Designing an antibody Fv against a halobacterial PemK family protein

An arginine at the start of a strand is the most distinctive residue of this site on a PemK family protein from Halobacteria. In the starting design, its charged tip pairs with an aspartate of the antibody's CDR-H3 loop, while a tryptophan from the same loop lies against it. All structures and binding effects here are inferred by computation, not observed in experiments.

Target sequence: MTESEPAFDDLERGHIVLAPDPFKSDTDITRPWVVVNNEHHPFDAQQYVVMGLTTQTWYDARVPLNDDDYSHRQAPRDSSIVPHAVASLQPQLITDYVCRVRDEPLDLAVEMLLAYLR

Starting Fv: VH: EVQLVESGGGLVQPGGSLRLSCAASGFTFLSSHMNWVRQAPGKGLEWVGEIKSESKGYTTHYAESVKGRFTISRDDSKNSLYLQMNSLKTEDTAVYYCARTVSLDPDWPGLPGGFYPWGQGTTVTVSS VL: DIVMTQTPLSLSVTPGQPASISCKSSQSLVNDKGRTLLNWVLQKPGQSPQRLIYEASFLFSGVPDRFSGSGSGTDFTLKISRVEAEDVGVYYCMQHLTLRTFGQGTKLEIK

Folding the sequences together gives this model.
């Protein structure tokens, strides 16, 4: 096994998982989300702060992910992080693990979110 | 920990009935689609049928080999899936697995899909 | 009804050598979005089935790099570049374009 699949209650920053979109509660479609919190989350492993991904390219408020941003060979293609699509995600809503992204695009996404809040 | 646990298997005579249960934990059952898959002794896997989530109208589909004899149902308040088997035949002898599928965003290439998790199975023996 | 045909039904391989399993469908498994709805599943002795490959060529997380899948349309291949003892089991292809259908299975053994 080239990489261990993390348990859903043992996710770390940069892990991409599949879960339903909480803002589209009338649909069962699962989509990718990236964990952006660190271990200082007061409910780490019981809740995660996540940002949604998108395949849409018209959207200026996104952080595009290139192949070099993924730590695994298995990656959601043509994806960008959407910093304002932030949510709190419980492990029970996660349906699968996808891959992991490196810190640089995550740091940028967090900076963009902070700019919206300050 | 994502988990499915089957129960209710046993010995039954041809023409009899049996009801299997599958208990789910560690994921949102309400938004999941559920499946039964069986494996006769020494044989391959055979899909038995599915029941979709509430948002898909609880729609069921069955393999031809069981249509009209088997009924899949679910109780979302109990996180449970059921298989009612009537008019059992000796060829229904198998290990019965439950397994989950979910709807994936169709616009995303490379998202993992398929059966996950699988239960450990419950054995049904149809014999006189 | 989509018929799935696997060849060979049994395969015996010396450790470290490659293995190749073929799966053929009676009709194209490509949907209207251009996605190939073909999965591979492994059942190790005495265990429940486990996921291996989706969309013909994508490895599930945790599946070793020595596994690969290829093909589109109606002809698919699963390859193991260097067979290890832990690879013993029965390999099934499965279509999910219209309902779900498994191939007959290919039993892989070490000789």
């Amino acid at each position: 096994m080239t990489e261990s699949e993390p348990a859903f209650d043992d996710l770390e920053r940069g892990h991409i998982v599949l879960a339903p979109d909480p803002f589209k509660s009338d649909t069962d479609i699962t989509r990718p989300w990236v964990v952006v919190n660190n271990e200082h989350h007061p409910f780490d492993a019981q809740q995660y702060v996540v940002m949604g991904l998108t395949t849409q390219t018209w959207y200026d408020a996104r952080v595009p992910l290139n192949d070099d941003d993924y730590s695994h060979r298995q990656a959601p293609r043509d994806s960008s992080i959407v910093p304002h699509a932030v949510a709190s995600l419980q492990p029970q809503l996660i349906t699968d693990y996808v891959c992991r992204v490196r810190d640089e695009p995550l740091d940028l996404a967090v900076e963009m979110l902070l700019a919206y809040l300050r | 920990e994502v988990q499915l646990v089957e129960s209710g298997g046993g010995l039954v005579q041809p023409g009899g009935s049996l009801r299997l249960s599958c208990a789910a934990s560690g994921f949102t059952f309400l938004s999941s689609h559920m499946n039964w898959v069986r494996q006769a002794p020494g044989k391959g896997l055979e899909w038995v049928g599915e029941i979709k989530s509430e948002s898909k109208g609880y729609t069921t589909h069955y393999a031809e080999s069981v249509k009209g004899r088997f009924t899949i149902s679910r109780d979302d308040s109990k996180n449970s899936l059921y298989l009612q088997m009537n008019s059992l035949k000796t060829e229904d002898t198998a290990v019965y697995y439950c397994a989950r599928t979910v709807s994936l965003d169709p616009d995303w290439p490379g998202l993992p899909g398929g059966f996950y998790p699988w239960g450990q199975g419950t054995t049904v023996t149809v014999s006189s | 009804d989509i018929v799935m045909t696997q060849t060979p039904l049994s395969l015996s391989v010396t450790p470290g050598q490659p293995a190749s399993i073929s799966c053929k469908s009676s009709q194209s498994l490509v949907n209207d979005k251009g996605r190939t709805l073909l999965n591979w599943v492994l059942q190790k002795p005495g265990q429940s089935p486990q996921r291996l490959i989706y969309e013909a060529s994508f490895l599930f997380s945790g599946v070793p790099d020595r596994f690969s899948g290829s093909g589109s349309g109606t002809d698919f291949t699963l390859k193991i570049s260097r067979v290890e003892a832990e690879d013993v089991g029965v390999y099934y292809c499965m279509q999910h374009l219209t309902l779900r259908t498994f191939g007959q299975g290919t039993k892989l053994e070490i000789k």

Binder residues are marked heavy or light, and numbering runs sequentially along each chain rather than by an antibody scheme. Each trial alters the template, meaning the best design so far.

1. Against the template, the heavy S55Y/R100S variant loses heavily on predicted affinity. Heavy S55, in CDR-H2, hydrogen bonds to target D28, while heavy R100, in CDR-H3, rests on target T95 and bonds to its backbone. Tyrosine may be too long to replace the first interaction and serine too short for the second. The variant has no reliably modelled pose, however, and neither change can be blamed alone.

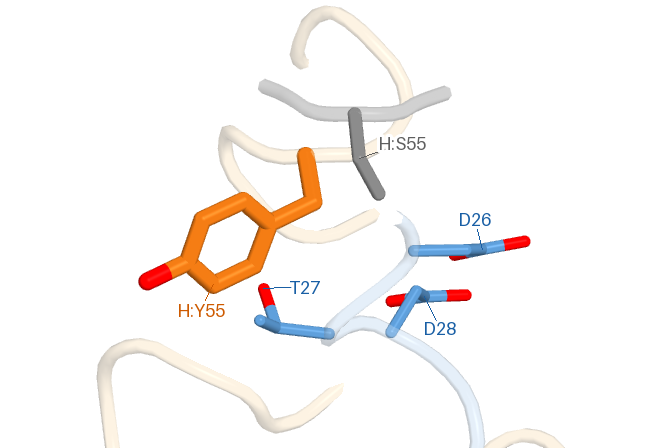
Heavy S55Y near target D26, T27 and D28, with the old side chain gray, the new one orange and the target's residues blue. Only one of the repeated predictions is pictured each time, with dashes for its possible hydrogen bonds; the description keeps to bonds found in a majority of the models.

2. Versus the template, heavy G110D is predicted to bind far worse. This CDR-H3 glycine has no steady contact with the target, and the variant cannot be placed with confidence, so contacts do not explain the loss. Glycine allows backbone angles that other residues resist, and the loop may need that freedom or lack room for a charged side chain.

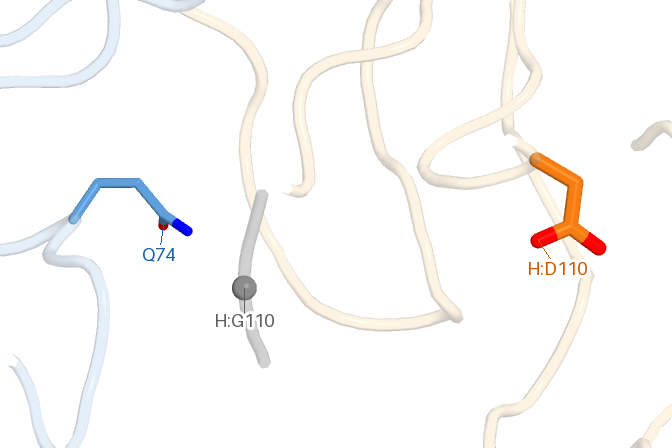
Heavy G110D near target Q74, with the variant laid onto the template's pose.

3. Introduced into this binder, heavy P112L is a large setback for computed binding. The proline sits against target L18 and V98, a hydrophobic patch formed by strands. Leucine is hydrophobic too, yet no dependable pose emerges with it. The likely lesson is that proline's compact shape, or its restraint of the CDR-H3 backbone, matters beyond hydrophobicity.

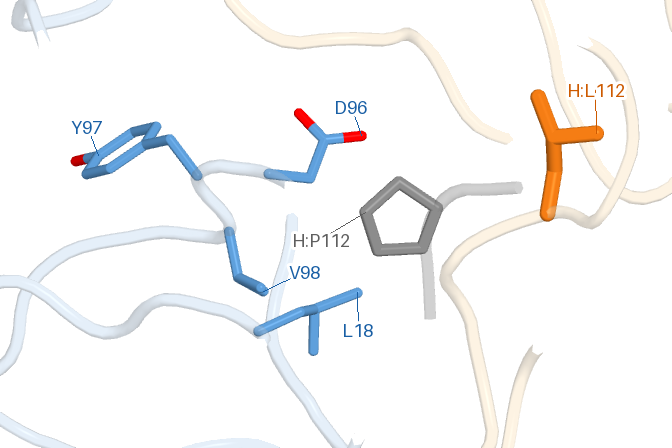
Heavy P112L laid onto the template's pose, beside target L18, D96, Y97 and V98.

4. When introduced into this binder, heavy S103N/W108F has essentially no effect on predicted binding. Heavy N103 keeps the backbone-to-backbone hydrogen bond with target T30 and adds a bond to target D28, but gives up serine's other bond to T30 and its packing against target I29. Heavy F108 retains most of the tryptophan's neighbours while losing target P76 and S79. Gains and losses may cancel, and the template stays as it is.

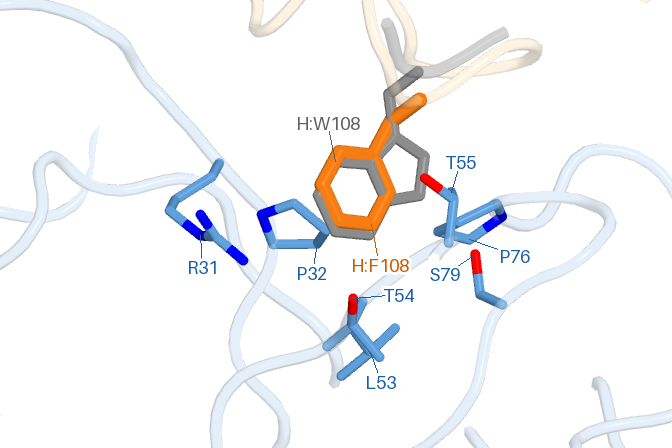
Heavy W108F among target R31, P32, L53, T54, T55, P76 and S79.

5. Against the template, the heavy D107E variant roughly ties on computed affinity. The aspartate only grazes target T55, whereas the longer glutamate packs against it and hydrogen bonds to target T55 and Q56. Nearby, heavy L111 trades target P32 for P76, and heavy P109 leaves target R77. New hydrogen bonds may earn little because polar groups must give up water to form them. The change is not kept.

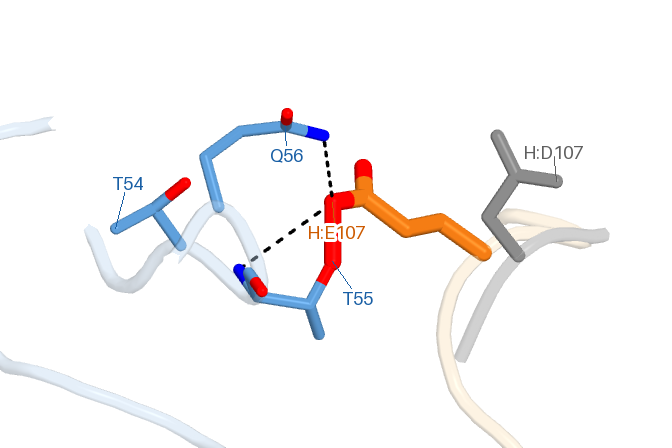
Heavy D107E beside target T54, T55 and Q56.

6. Versus the template, heavy W108V is expected to bind far worse. The tryptophan lies against target R31, P32, L53, T54, T55 and P76 and hydrogen bonds to target S79. With valine, the modelling finds no convincing bound arrangement. Since phenylalanine is tolerated in trial 4, a reasonable inference is that this pocket needs a broad ring, which a small branched side chain cannot replace.

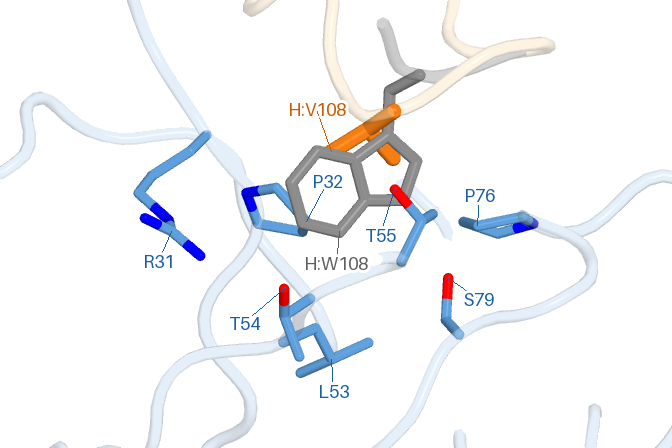
Heavy W108V among target R31, P32, L53, T54, T55, P76 and S79.

7. Introduced into this binder, heavy L104S/D105S is a major setback for predicted binding. Heavy L104 only brushes target L18, I29 and T30. Heavy D105 does much more, forming the salt bridge with target R31, packing against I29 and R31, and pairing backbones with T30. The variant's pose is uncertain. Losing the negative charge is a plausible cause, but the leucine may also support the loop, and this trial cannot separate them.

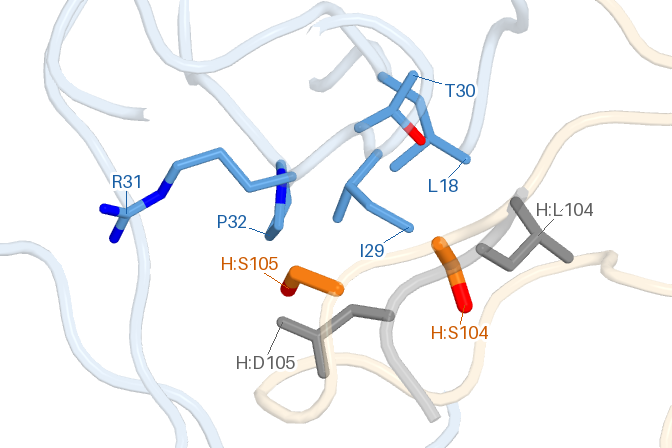
Heavy L104S/D105S with target L18, I29, T30, R31 and P32.

8. When introduced into this binder, heavy P112R severely impairs modelled binding. Proline's packing against target L18 and V98 again gives way to a complex with no trustworthy pose. A long, charged side chain is a poor match for that nonpolar patch. Because leucine also fails here, though, the simpler inference is that proline's own geometry is needed.

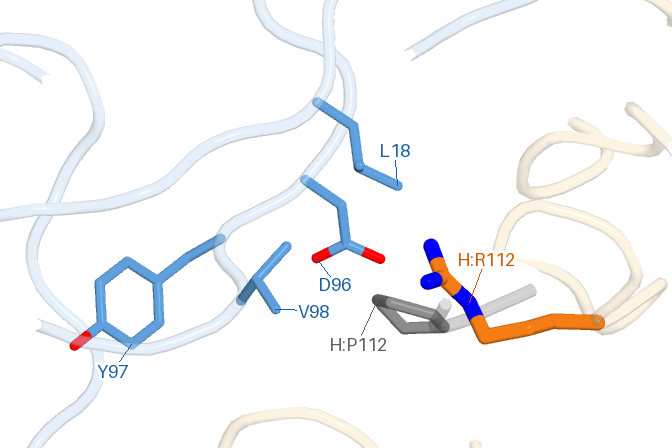
Heavy P112R laid onto the template's pose, beside target L18, D96, Y97 and V98.

9. Against the template, the light F58K variant loses by a wide margin on predicted affinity. The CDR-L2 phenylalanine lies against target Q74, which the lysine hardly reaches. CDR-H3 also loses packing against target I29, T30 and R77, although heavy S55 gains some against target D28. A flat ring probably supports the glutamine better than a flexible cation does, and may help seat the whole Fv.

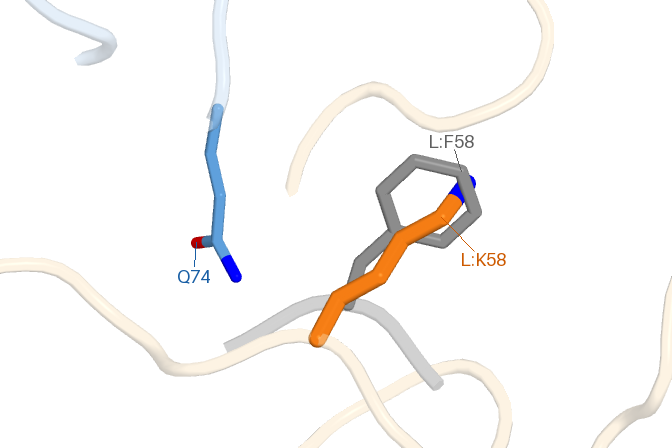
Light F58K beside target Q74.

10. Versus the template, heavy T28I is predicted to bind about equally well. The CDR-H1 threonine hydrogen bonds to the backbone of target Q92 and touches target L93, both in a helix. Isoleucine keeps only the L93 contact. Those hydrogen bonds may be worth little, or nonpolar packing may compensate for them. The template retains threonine.

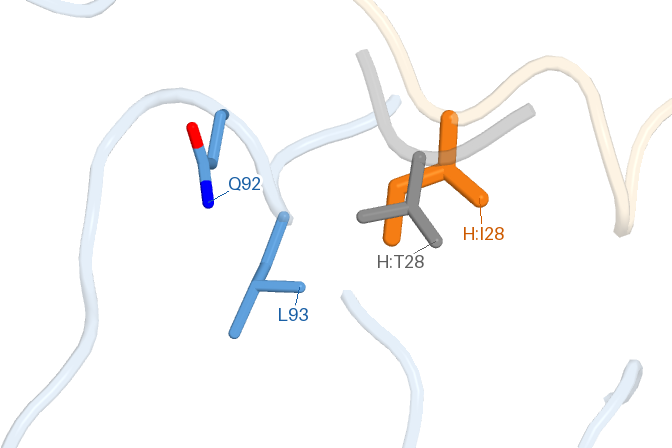
Heavy T28I beside target Q92 and L93.

11. Introduced into this binder, heavy G26Y is a neutral change for computed binding. The CDR-H1 glycine just skims target P91 and Q92, and the tyrosine finds no lasting contact. A large ring presumably adds nothing when it has no surface to cover, and it is not carried forward.

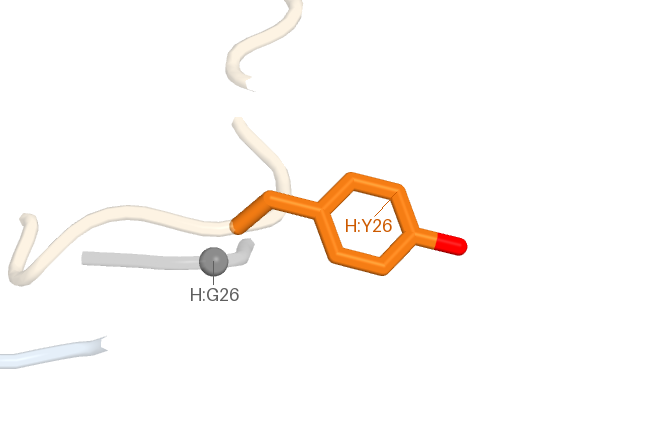
Heavy G26Y, with no target residue close enough to be drawn.

12. When introduced into this binder alone, heavy W108F improves predicted binding. Phenylalanine keeps the packing against target R31, P32, L53, T54 and T55, but loses target P76 and the hydrogen bond to target S79. Meanwhile heavy L111 reaches P76, and the backbone of heavy D107 bonds to T55. The smaller ring may let the loop settle more closely while still filling the pocket. By comparison, the tie in trial 4 suggests that heavy S103N offsets this benefit. The W108F variant becomes the template.

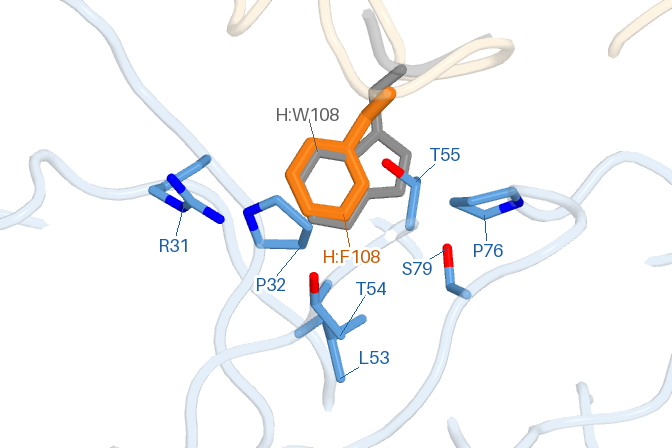
Heavy W108F surrounded by target R31, P32, L53, T54, T55, P76 and S79.

13. Against the new template, the heavy K56Y/R100N variant loses heavily on computed affinity. In CDR-H2, heavy K56 makes only glancing contact with target D28, and tyrosine does little more with D28 and I29. Heavy N100 loses the arginine's packing and hydrogen bond at target T95. Trial 1 also removes this arginine and fares as badly, which points to heavy R100, although neither trial isolates it.

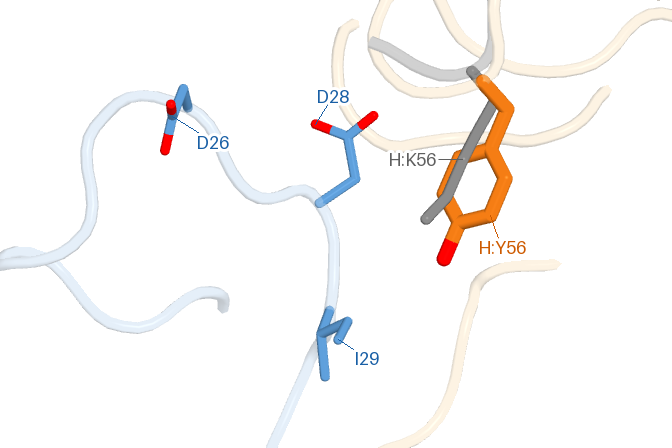
Heavy K56Y near target D26, D28 and I29.

14. Versus the template, heavy L30S/S31I is predicted to bind better. Heavy position 30, in CDR-H1, has no steady target contact as either leucine or serine. At heavy position 31, serine packs against target D28 alone, while isoleucine also reaches target P20. Added nonpolar contact with the proline ring is the most visible explanation, but removing an unused leucine could contribute too. Both changes join heavy W108F in the template.

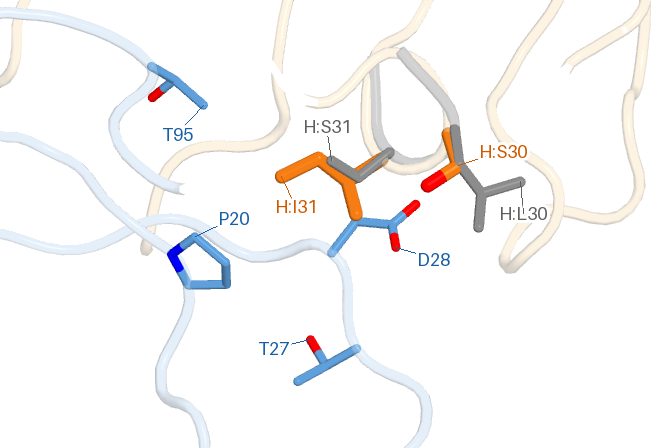
Heavy L30S/S31I with target P20, T27, D28 and T95.

15. Introduced into this binder, heavy S103N/D107E is a setback for predicted binding. Heavy N103 keeps serine's contacts with target I29 and T30 and adds packing and a hydrogen bond at target D28. Where heavy D107 offers just a backbone bond to target T55, E107 forms a salt bridge with target R31, bonds to T54 and T55, and packs against T55. These richer contacts do not explain the loss; the cost of shedding water or straining the loop might. Neither change is kept.

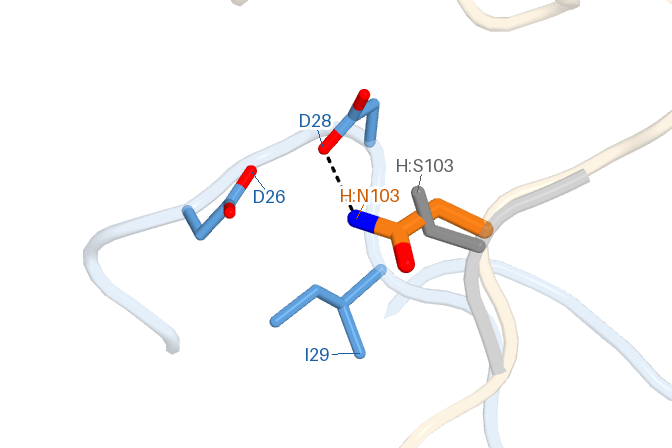
Heavy S103N near target D26, D28 and I29.

The best design overall is the template from trial 14, carrying heavy L30S/S31I/W108F and an unchanged light chain. It is predicted to bind far better than the starting design, and its interface is modelled with confidence.

Final Fv: VH: EVQLVESGGGLVQPGGSLRLSCAASGFTFSISHMNWVRQAPGKGLEWVGEIKSESKGYTTHYAESVKGRFTISRDDSKNSLYLQMNSLKTEDTAVYYCARTVSLDPDFPGLPGGFYPWGQGTTVTVSS VL: DIVMTQTPLSLSVTPGQPASISCKSSQSLVNDKGRTLLNWVLQKPGQSPQRLIYEASFLFSGVPDRFSGSGSGTDFTLKISRVEAEDVGVYYCMQHLTLRTFGQGTKLEIK

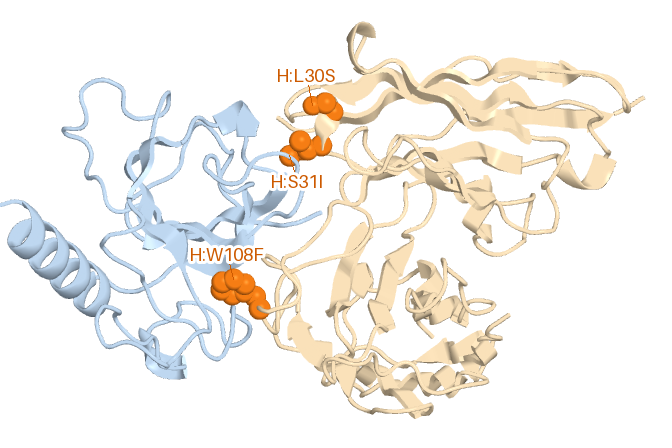
The whole final complex, with the target pale blue, the binder pale orange and the side chains that differ from the start as orange spheres.

The predictions favor a binder whose CDR-H3 carries the interface. Heavy position 108 needs an aromatic ring against target R31, P32 and L53 to T55, with phenylalanine preferred to tryptophan. Heavy 110 is best left as glycine, and heavy 112 as proline over target L18 and V98. Paired changes suggest, less directly, keeping heavy L104 with the acidic D105 that faces target R31, and the long heavy R100 at target T95.

Around that core, the predictions favor an aromatic light F58 against target Q74, and a nonpolar heavy I31 reaching target P20, accompanied by heavy S30. Heavy positions 26 and 28 tolerate the changes tried without benefiting. What to avoid is shrinking the central ring to a small aliphatic side chain, replacing heavy G110 or P112, and lengthening heavy 103 and 107 merely to add polar contacts, which brings no predicted gain.